Biochemist: The target is RNA polymerase subunit sigma-70 from Bacteroidota.

Target sequence: MLLTEPEIIKKAAAGDRSAFRMLVETHQRFVYTVAFRVLNNTNDAEDATQETFIRLWKNLPRYKAEIKLSTWLYRIVTNICLDLLKSAHYKRNRMTLDIVKQTNEIHARSADGIMQLHDLTKAVEEAAAQLPHVQKIIFVLRDLQGLSPEEVSSVLETSEKKIKSNLYHARIAIGKYLKQHYQVQNLTEL

Starting binder: MKFDVDEIFKKFIEDFEKNKMDPDEAFEKIEKILKELRKILDPEDYQKLAAKFSIVGLLKLSK

Structure prediction before any mutation:
Amino acid sequence: MLLTEPEIIKKAAAGDRSAFRMLVETHQRFVYTVAFRVLNNTNDAEDATQETFIRLWKNLPRYKAEIKLSTWLYRIVTNICLDLLKSAHYKRNRMTLDIVKQTNEIHARSADGIMQLHDLTKAVEEAAAQLPHVQKIIFVLRDLQGLSPEEVSSVLETSEKKIKSNLYHARIAIGKYLKQHYQVQNLTEL
Amino acid sequence: MKFDVDEIFKKFIEDFEKNKMDPDEAFEKIEKILKELRKILDPEDYQKLAAKFSIVGLLKLSK
Repeated sequence: MLLTEPEIIKKAAAGDRSAFRMLVETHQRFVYTVAFRVLNNTNDAEDATQETFIRLWKNLPRYKAEIKLSTWLYRIVTNICLDLLKSAHYKRNRMTLDIVKQTNEIHARSADGIMQLHDLTKAVEEAAAQLPHVQKIIFVLRDLQGLSPEEVSSVLETSEKKIKSNLYHARIAIGKYLKQHYQVQNLTEL
Repeated sequence: MKFDVDEIFKKFIEDFEKNKMDPDEAFEKIEKILKELRKILDPEDYQKLAAKFSIVGLLKLSK
């Protein structure tokens, strides 16, 4: 008989490691996706994913069922990513420009002006990497992960007004980047 | 049985290109569509489609 997710969470909160492993297997893909979209680095995203589940394990006994587990996971991974971006800011300022430049040149030279959705998604992710950290996280959660303003407000513990303002600026900046570096002739080609 | 995410997206693009919208109208319409699709799609399909719709809105801003 299959356990429901609430039942799995209760067993994991009580120390059941097999139940916790099931939670990791179910959720690790989306946690990694969020981390990678924010950090733009495979190793950092893997480390953030592992740290997210370590923190989940430690805090799971305090889990309240009225809050979705995914909301908790979004909170944990975004906080870890923010901390890494602050620390990595010193290191990336010394090393980042060459990597970003190489990526932009590859996409800017997509041959006949016909872009695949995969290439365009990567171009959007490149553009988002240029954003202030909070704007990037809001954009990732709202536009790439599809969370509602209310959900992002709960995840980041900030007002919907601040989310709307940051998202507006992020979208403008990303649109400007796409205009400067890419040309899409027909939306139906996506 | 299964919703065809690609067909839903394609139909949206056709309707979207027929209408002349400014970027703010585009994102407002996208948000309304996603609210309804979220009720009927599983989370993984919803996230993929939400990203696709957002990219379309961003391309509208780029023009």

Structural biologist: All structures and outcomes here are computational predictions, with no binding measurements behind them.

Biochemist: What do A51->S, S54->A and I55->V do? These residues in the binder's third helix touch the target's L144, D143 and L120/T121, respectively.

Structural biologist: The variant ranks far lower, with no reliable placement. Alanine cannot keep serine's hydrogen bond to the target's D143 backbone, and valine fills less space than isoleucine, but the effects can't be separated.

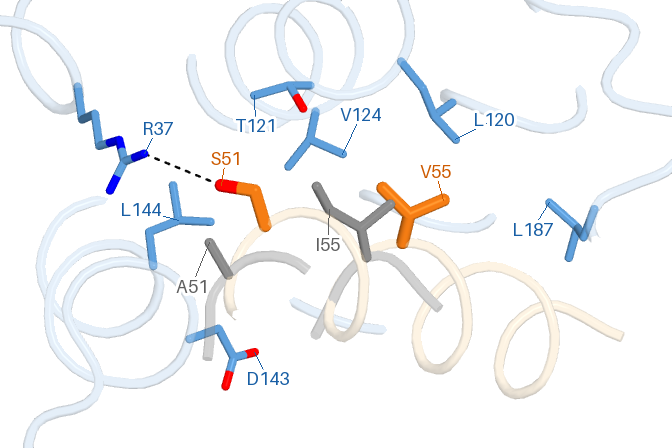
I55->V and A51->S near target L120, T121 and L144, with old side chains gray, new ones orange and target residues blue. These views use one predicted model apiece and draw its polar contacts as dashes; a bond that most other predictions lack is treated as absent in the text.

Biochemist: And R38->Q with L59->E? The arginine forms a salt bridge with target E151, and the leucine rests against target L120, V184 and L187.

Structural biologist: Predicted affinity is much lower, and the pose is uncertain. Burying a charge among hydrophobic residues is probably costly, though the binder also gives up arginine's charge.

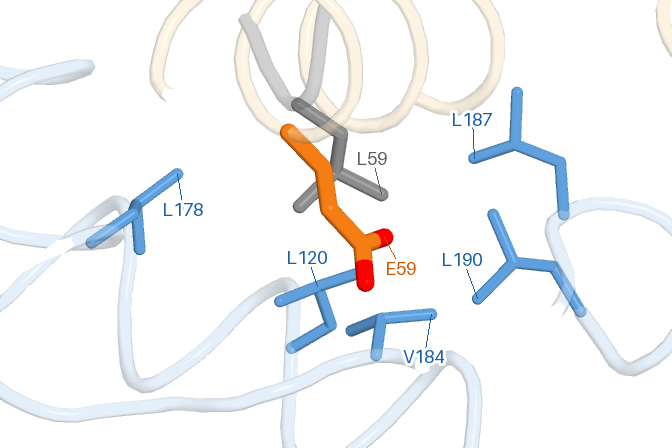
L59->E overlaid on the earlier pose, near target L120, V184 and L187.

Biochemist: What about F27->W, R38->V and K63->V? F27 lies against target R171, R38 pairs with target E151, and K63 grazes target K179 and V184.

Structural biologist: The modelled interaction gets weaker. Tryptophan adds contact with target D143, while the valines only brush target K68 and K179. The added bulk or the missing salt bridge could contribute.

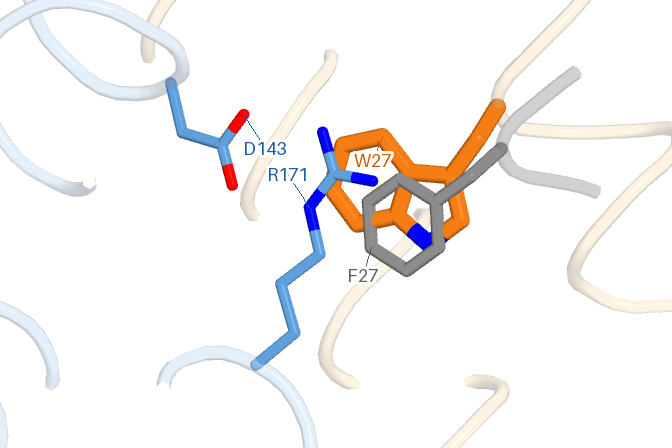
F27->W beside target D143 and R171.

Biochemist: E17, in the binder's first helix, touches target L187. How does E17->T fare?

Structural biologist: It is predicted to be harmless, without being a gain. Threonine makes no lasting contact, and binder F9 and I13 lose touch with target L190 and L187, suggesting that this edge is forgiving.

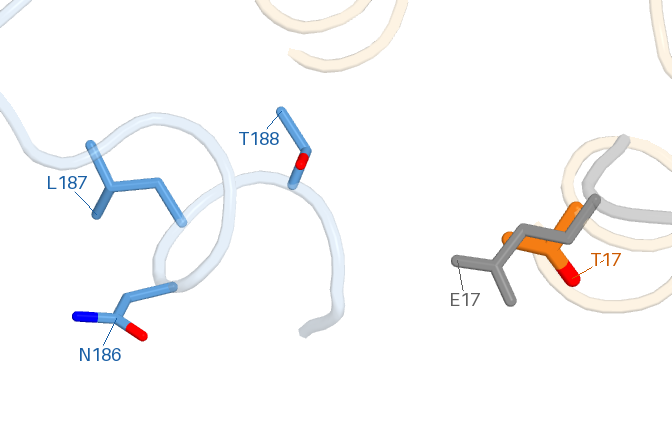
E17->T near target N186, L187 and T188.

Biochemist: Take S54->D and S62->R. S54 hydrogen-bonds to the target's D143 backbone, and S62 sits against target G175, L178 and K179.

Structural biologist: This ranks far lower, without a convincing pose. Each mutation puts a larger side chain beside a like charge, so repulsion and crowding are both plausible.

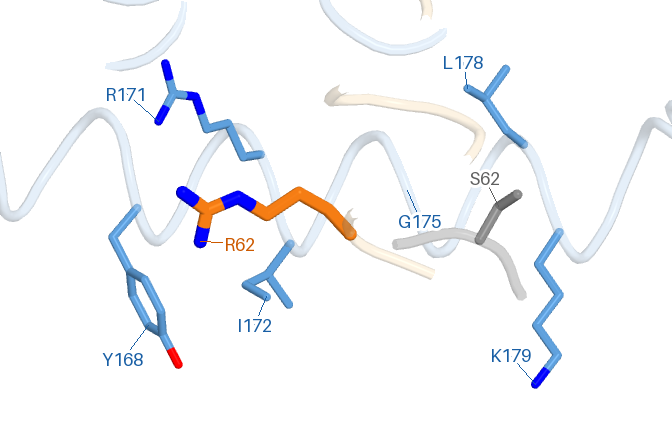
S62->R overlaid on the earlier pose, near target G175, L178 and K179.

Biochemist: What of I13->E, F27->N and K52->A? The originals meet the target's L187/T188, R171 and L117, respectively.

Structural biologist: Together they are predicted to be very harmful, and no clear binding mode emerges. All three remove nonpolar surface, including lysine's hydrocarbon stem, which may be the problem.

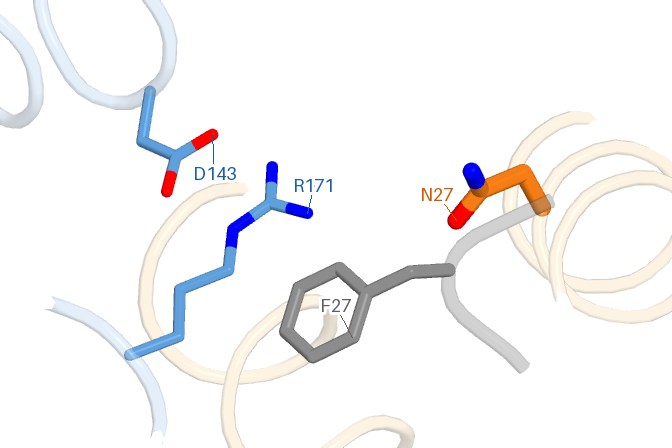
F27->N near target D143 and R171.

Biochemist: Suppose we pair I13->L with E31->D. I13 contacts target L187 and T188, while E31 hardly reaches target R142.

Structural biologist: The ranking is essentially unchanged, so the starting design remains the running best. Leucine loses steady contact and aspartate forms a salt bridge with target R142, perhaps an even trade.

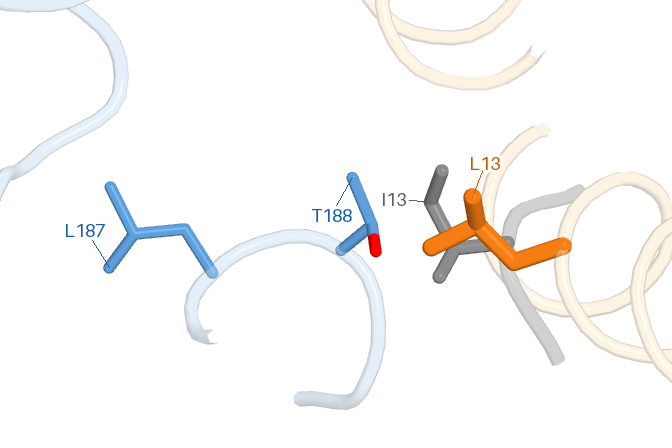
I13->L near target L187 and T188.

Biochemist: And D24->E, L58->Q and S62->L? D24 has no regular partner, L58 nestles among target V124, F139, R171 and I174, and S62 adjoins target G175, L178 and K179.

Structural biologist: The modelled interaction gets much weaker, with no dependable pose. Polar glutamine probably suits that largely hydrophobic pocket poorly, and leucine may be too big for serine's place.

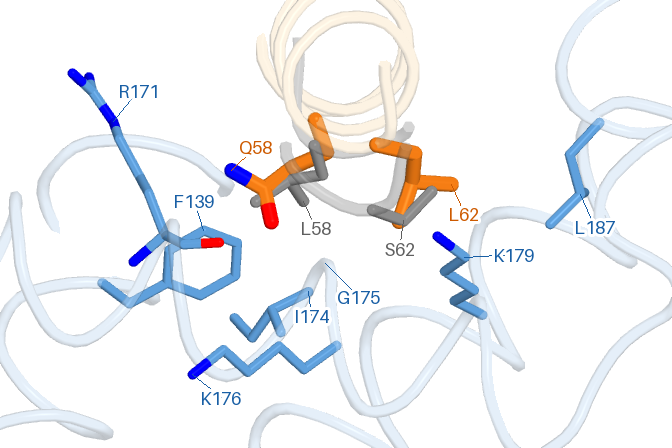
L58->Q and S62->L near target F139, R171, I174, G175 and K179.

Biochemist: How about E17->H, Y46->S and S54->D? E17 touches target L187, while Y46 and S54 hydrogen-bond to the target's backbone at G146 and D143.

Structural biologist: Predicted affinity is far lower, and the binder's position is unresolved. Aspartate beside target D143 is again a suspect, as is the loss of tyrosine's ring.

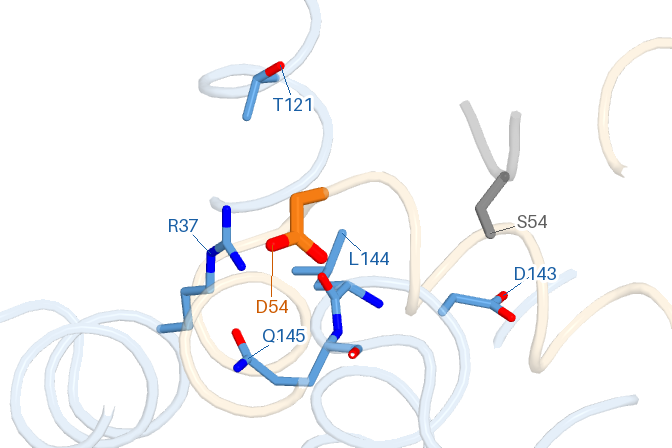
S54->D overlaid on the earlier pose, near target D143, L144 and Q145.

Biochemist: What happens with K10->R, Q47->R and A51->S? K10 has no stable contact, Q47 hydrogen-bonds to target Y74, and A51 touches target L144.

Structural biologist: This variant ranks higher and becomes the running best. R47 keeps the hydrogen bond and also lies against target F30, S51 still meets target L144, and R10 stays unengaged. Arginine's longer reach at 47 may explain the gain, although it isn't isolated and several first-helix contacts fade.

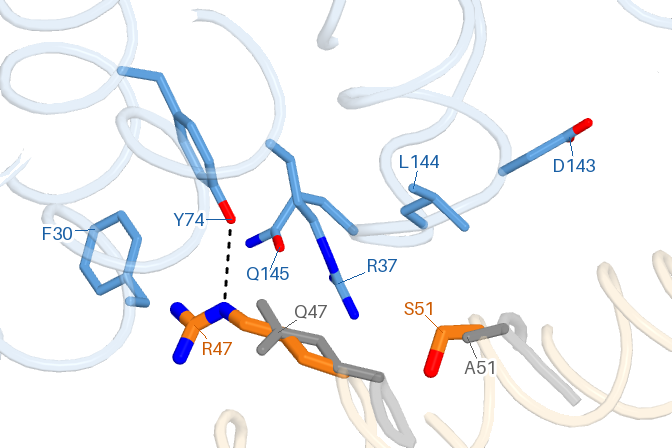
Q47->R and A51->S near target F30, Y74 and L144.

Biochemist: From there, what about F27->M, R47->V and L58->A? F27 contacts target R171, R47 target F30 and Y74, and L58 the pocket around target F139.

Structural biologist: The set is predicted to be very harmful, and the binder shifts. Methionine only skims target R171, valine touches target R37 instead, and alanine loses target V124 and F139. The smaller side chains probably anchor it less well.

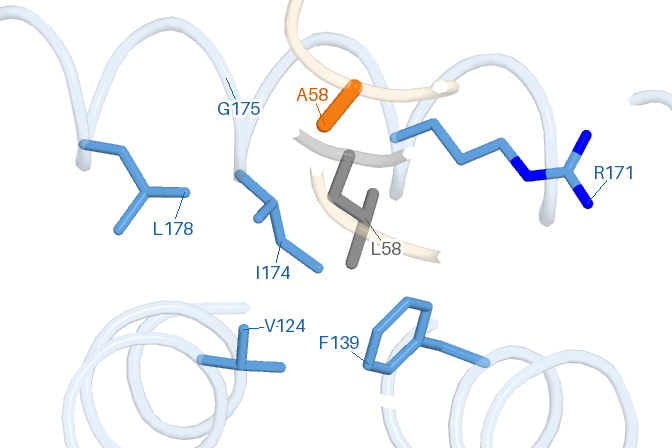
L58->A near target V124, F139, R171 and I174.

Biochemist: A50 only brushes target D143, Q145 and G146. What does A50->K do?

Structural biologist: It ranks far lower, with no trustworthy pose. Lysine might seem a good partner for that aspartate, but there is probably too little room for it.

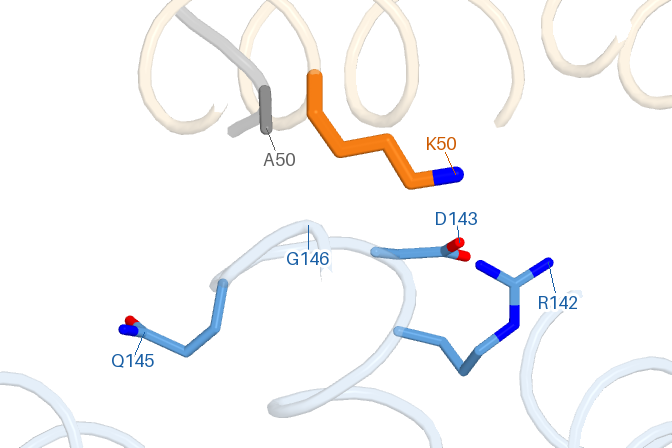
A50->K near target R142, D143, Q145 and G146.

Biochemist: And I13->V? In the running best, I13 no longer has a steady contact.

Structural biologist: The modelled interaction gets stronger, so this is the new running best. Valine settles against target L187 and T188. With no other mutation involved, the gain is its own, possibly because the smaller side chain fits more snugly.

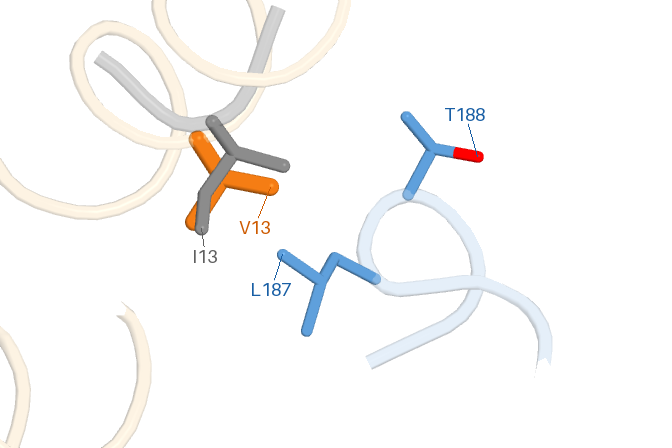
I13->V beside target L187 and T188.

Biochemist: What about Y46->I with K63->E? Y46 lies on target G146 and hydrogen-bonds to its backbone, while K63 grazes target K179 and V184.

Structural biologist: Predicted affinity stays about level, and neither is kept. Isoleucine still covers target G146, and glutamate scarcely reaches target K179. Binder R38 swaps its bridge to target E151 for a hydrogen bond to the G146 backbone, and binder S54 loses its hydrogen bond, so these polar links seem replaceable.

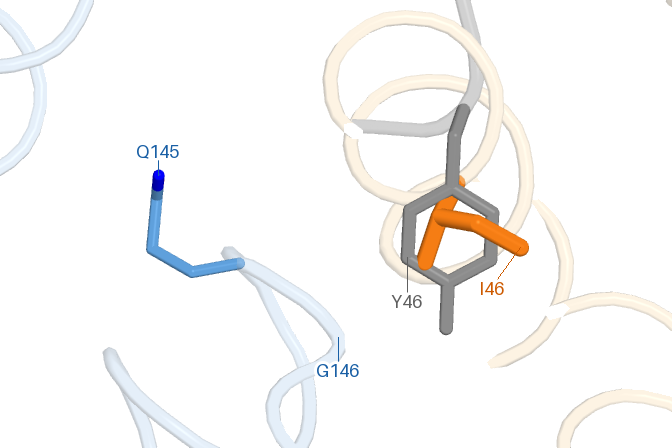
Y46->I beside target Q145 and G146.

Biochemist: Consider F16->M, R47->N and I55->V. F16 brushes target L187, R47 engages target F30 and Y74, and I55 now meets target L120, T121 and V124.

Structural biologist: The modelled interaction gets far weaker, and the pose moves. Methionine remains marginal, asparagine touches target R37 instead, and valine keeps only target L120. Shortening two interface side chains is the likely cost.

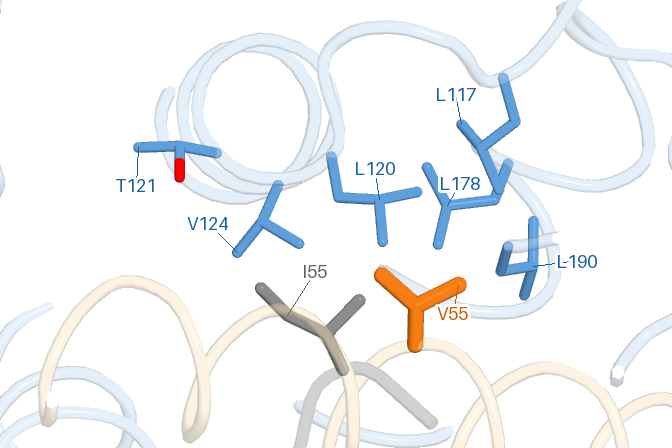
I55->V near target L120, T121 and V124.

Biochemist: And E17->M, R47->M and L61->I? They start out against the target's L187, F30/Y74 and R171, respectively.

Structural biologist: That ranks lower. M17 just reaches target T188, M47 turns to target Q145, and I61 moves to target I172, while binder S62 loses target L178 and K179. Methionine cannot replace arginine's hydrogen bond, which may be part of the reason.

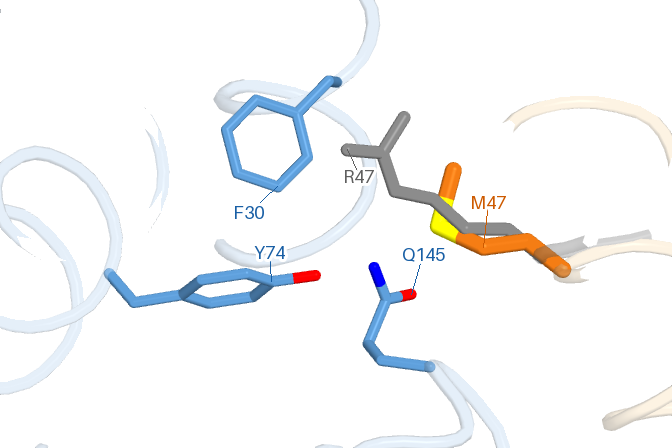
R47->M near target F30, Y74 and Q145.

Biochemist: What do K48->E and S54->A do? K48 has no consistent partner, and S54 hydrogen-bonds to the target's D143 backbone.

Structural biologist: The pair is predicted to be helpful and is carried forward. Alanine still sits against target D143 without the hydrogen bond, and E48 finds no steady partner. The contacts don't explain the gain.

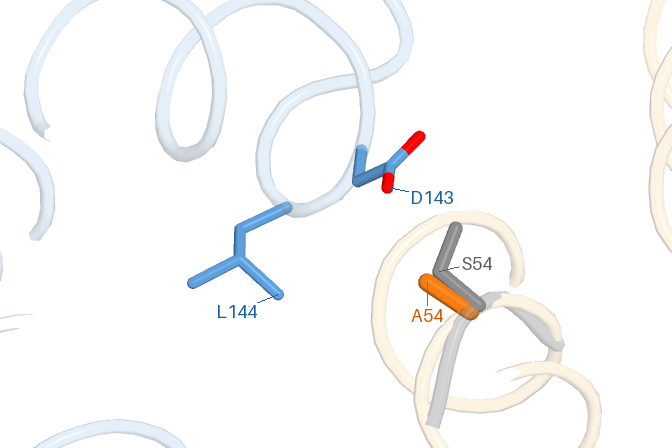
S54->A beside target D143 and L144.

Biochemist: Which design is best overall?

Structural biologist: That one, carrying K10->R, I13->V, Q47->R, K48->E, A51->S and S54->A. It ranks far higher than the start, with a confidently predicted interface.

Final binder: MKFDVDEIFRKFVEDFEKNKMDPDEAFEKIEKILKELRKILDPEDYRELASKFAIVGLLKLSK

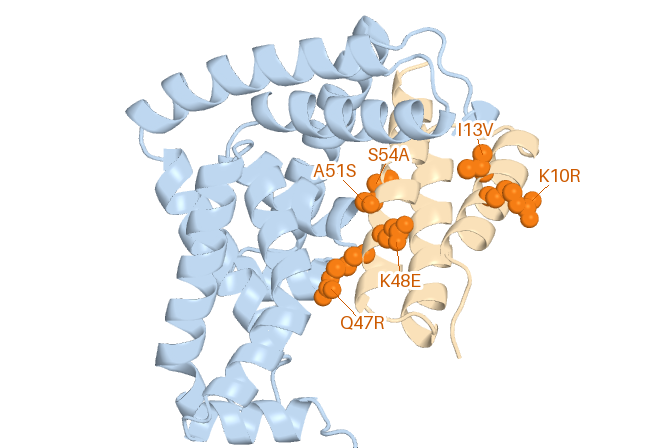
The final complex, with the target pale blue, the binder pale orange and side chains that differ from the start as orange spheres.

Biochemist: So what does this target want from a binder?

Structural biologist: The predictions favor a hydrophobic face on the binder's third helix: I55 against target L120 and T121, L58 in the pocket of target V124, F139, R171 and I174, and L59 against target L120 and L187. They favor small side chains at binder positions 50, 51, 54 and 62, and arginine at 47 to span target F30 and Y74.

Around that core, valine suits binder position 13, beside target L187, and binder F27 and L61 flank target R171. Salt bridges from binder R38 and E44 to target E151 and R29 complete the model, though the first appears dispensable.

The predictions argue against lysine at binder position 50. Since the other unfavorable mutations come in groups, they warn more tentatively against shrinking 47, 55 or 58, making 58 or 59 polar, placing aspartate at 54, or enlarging 62.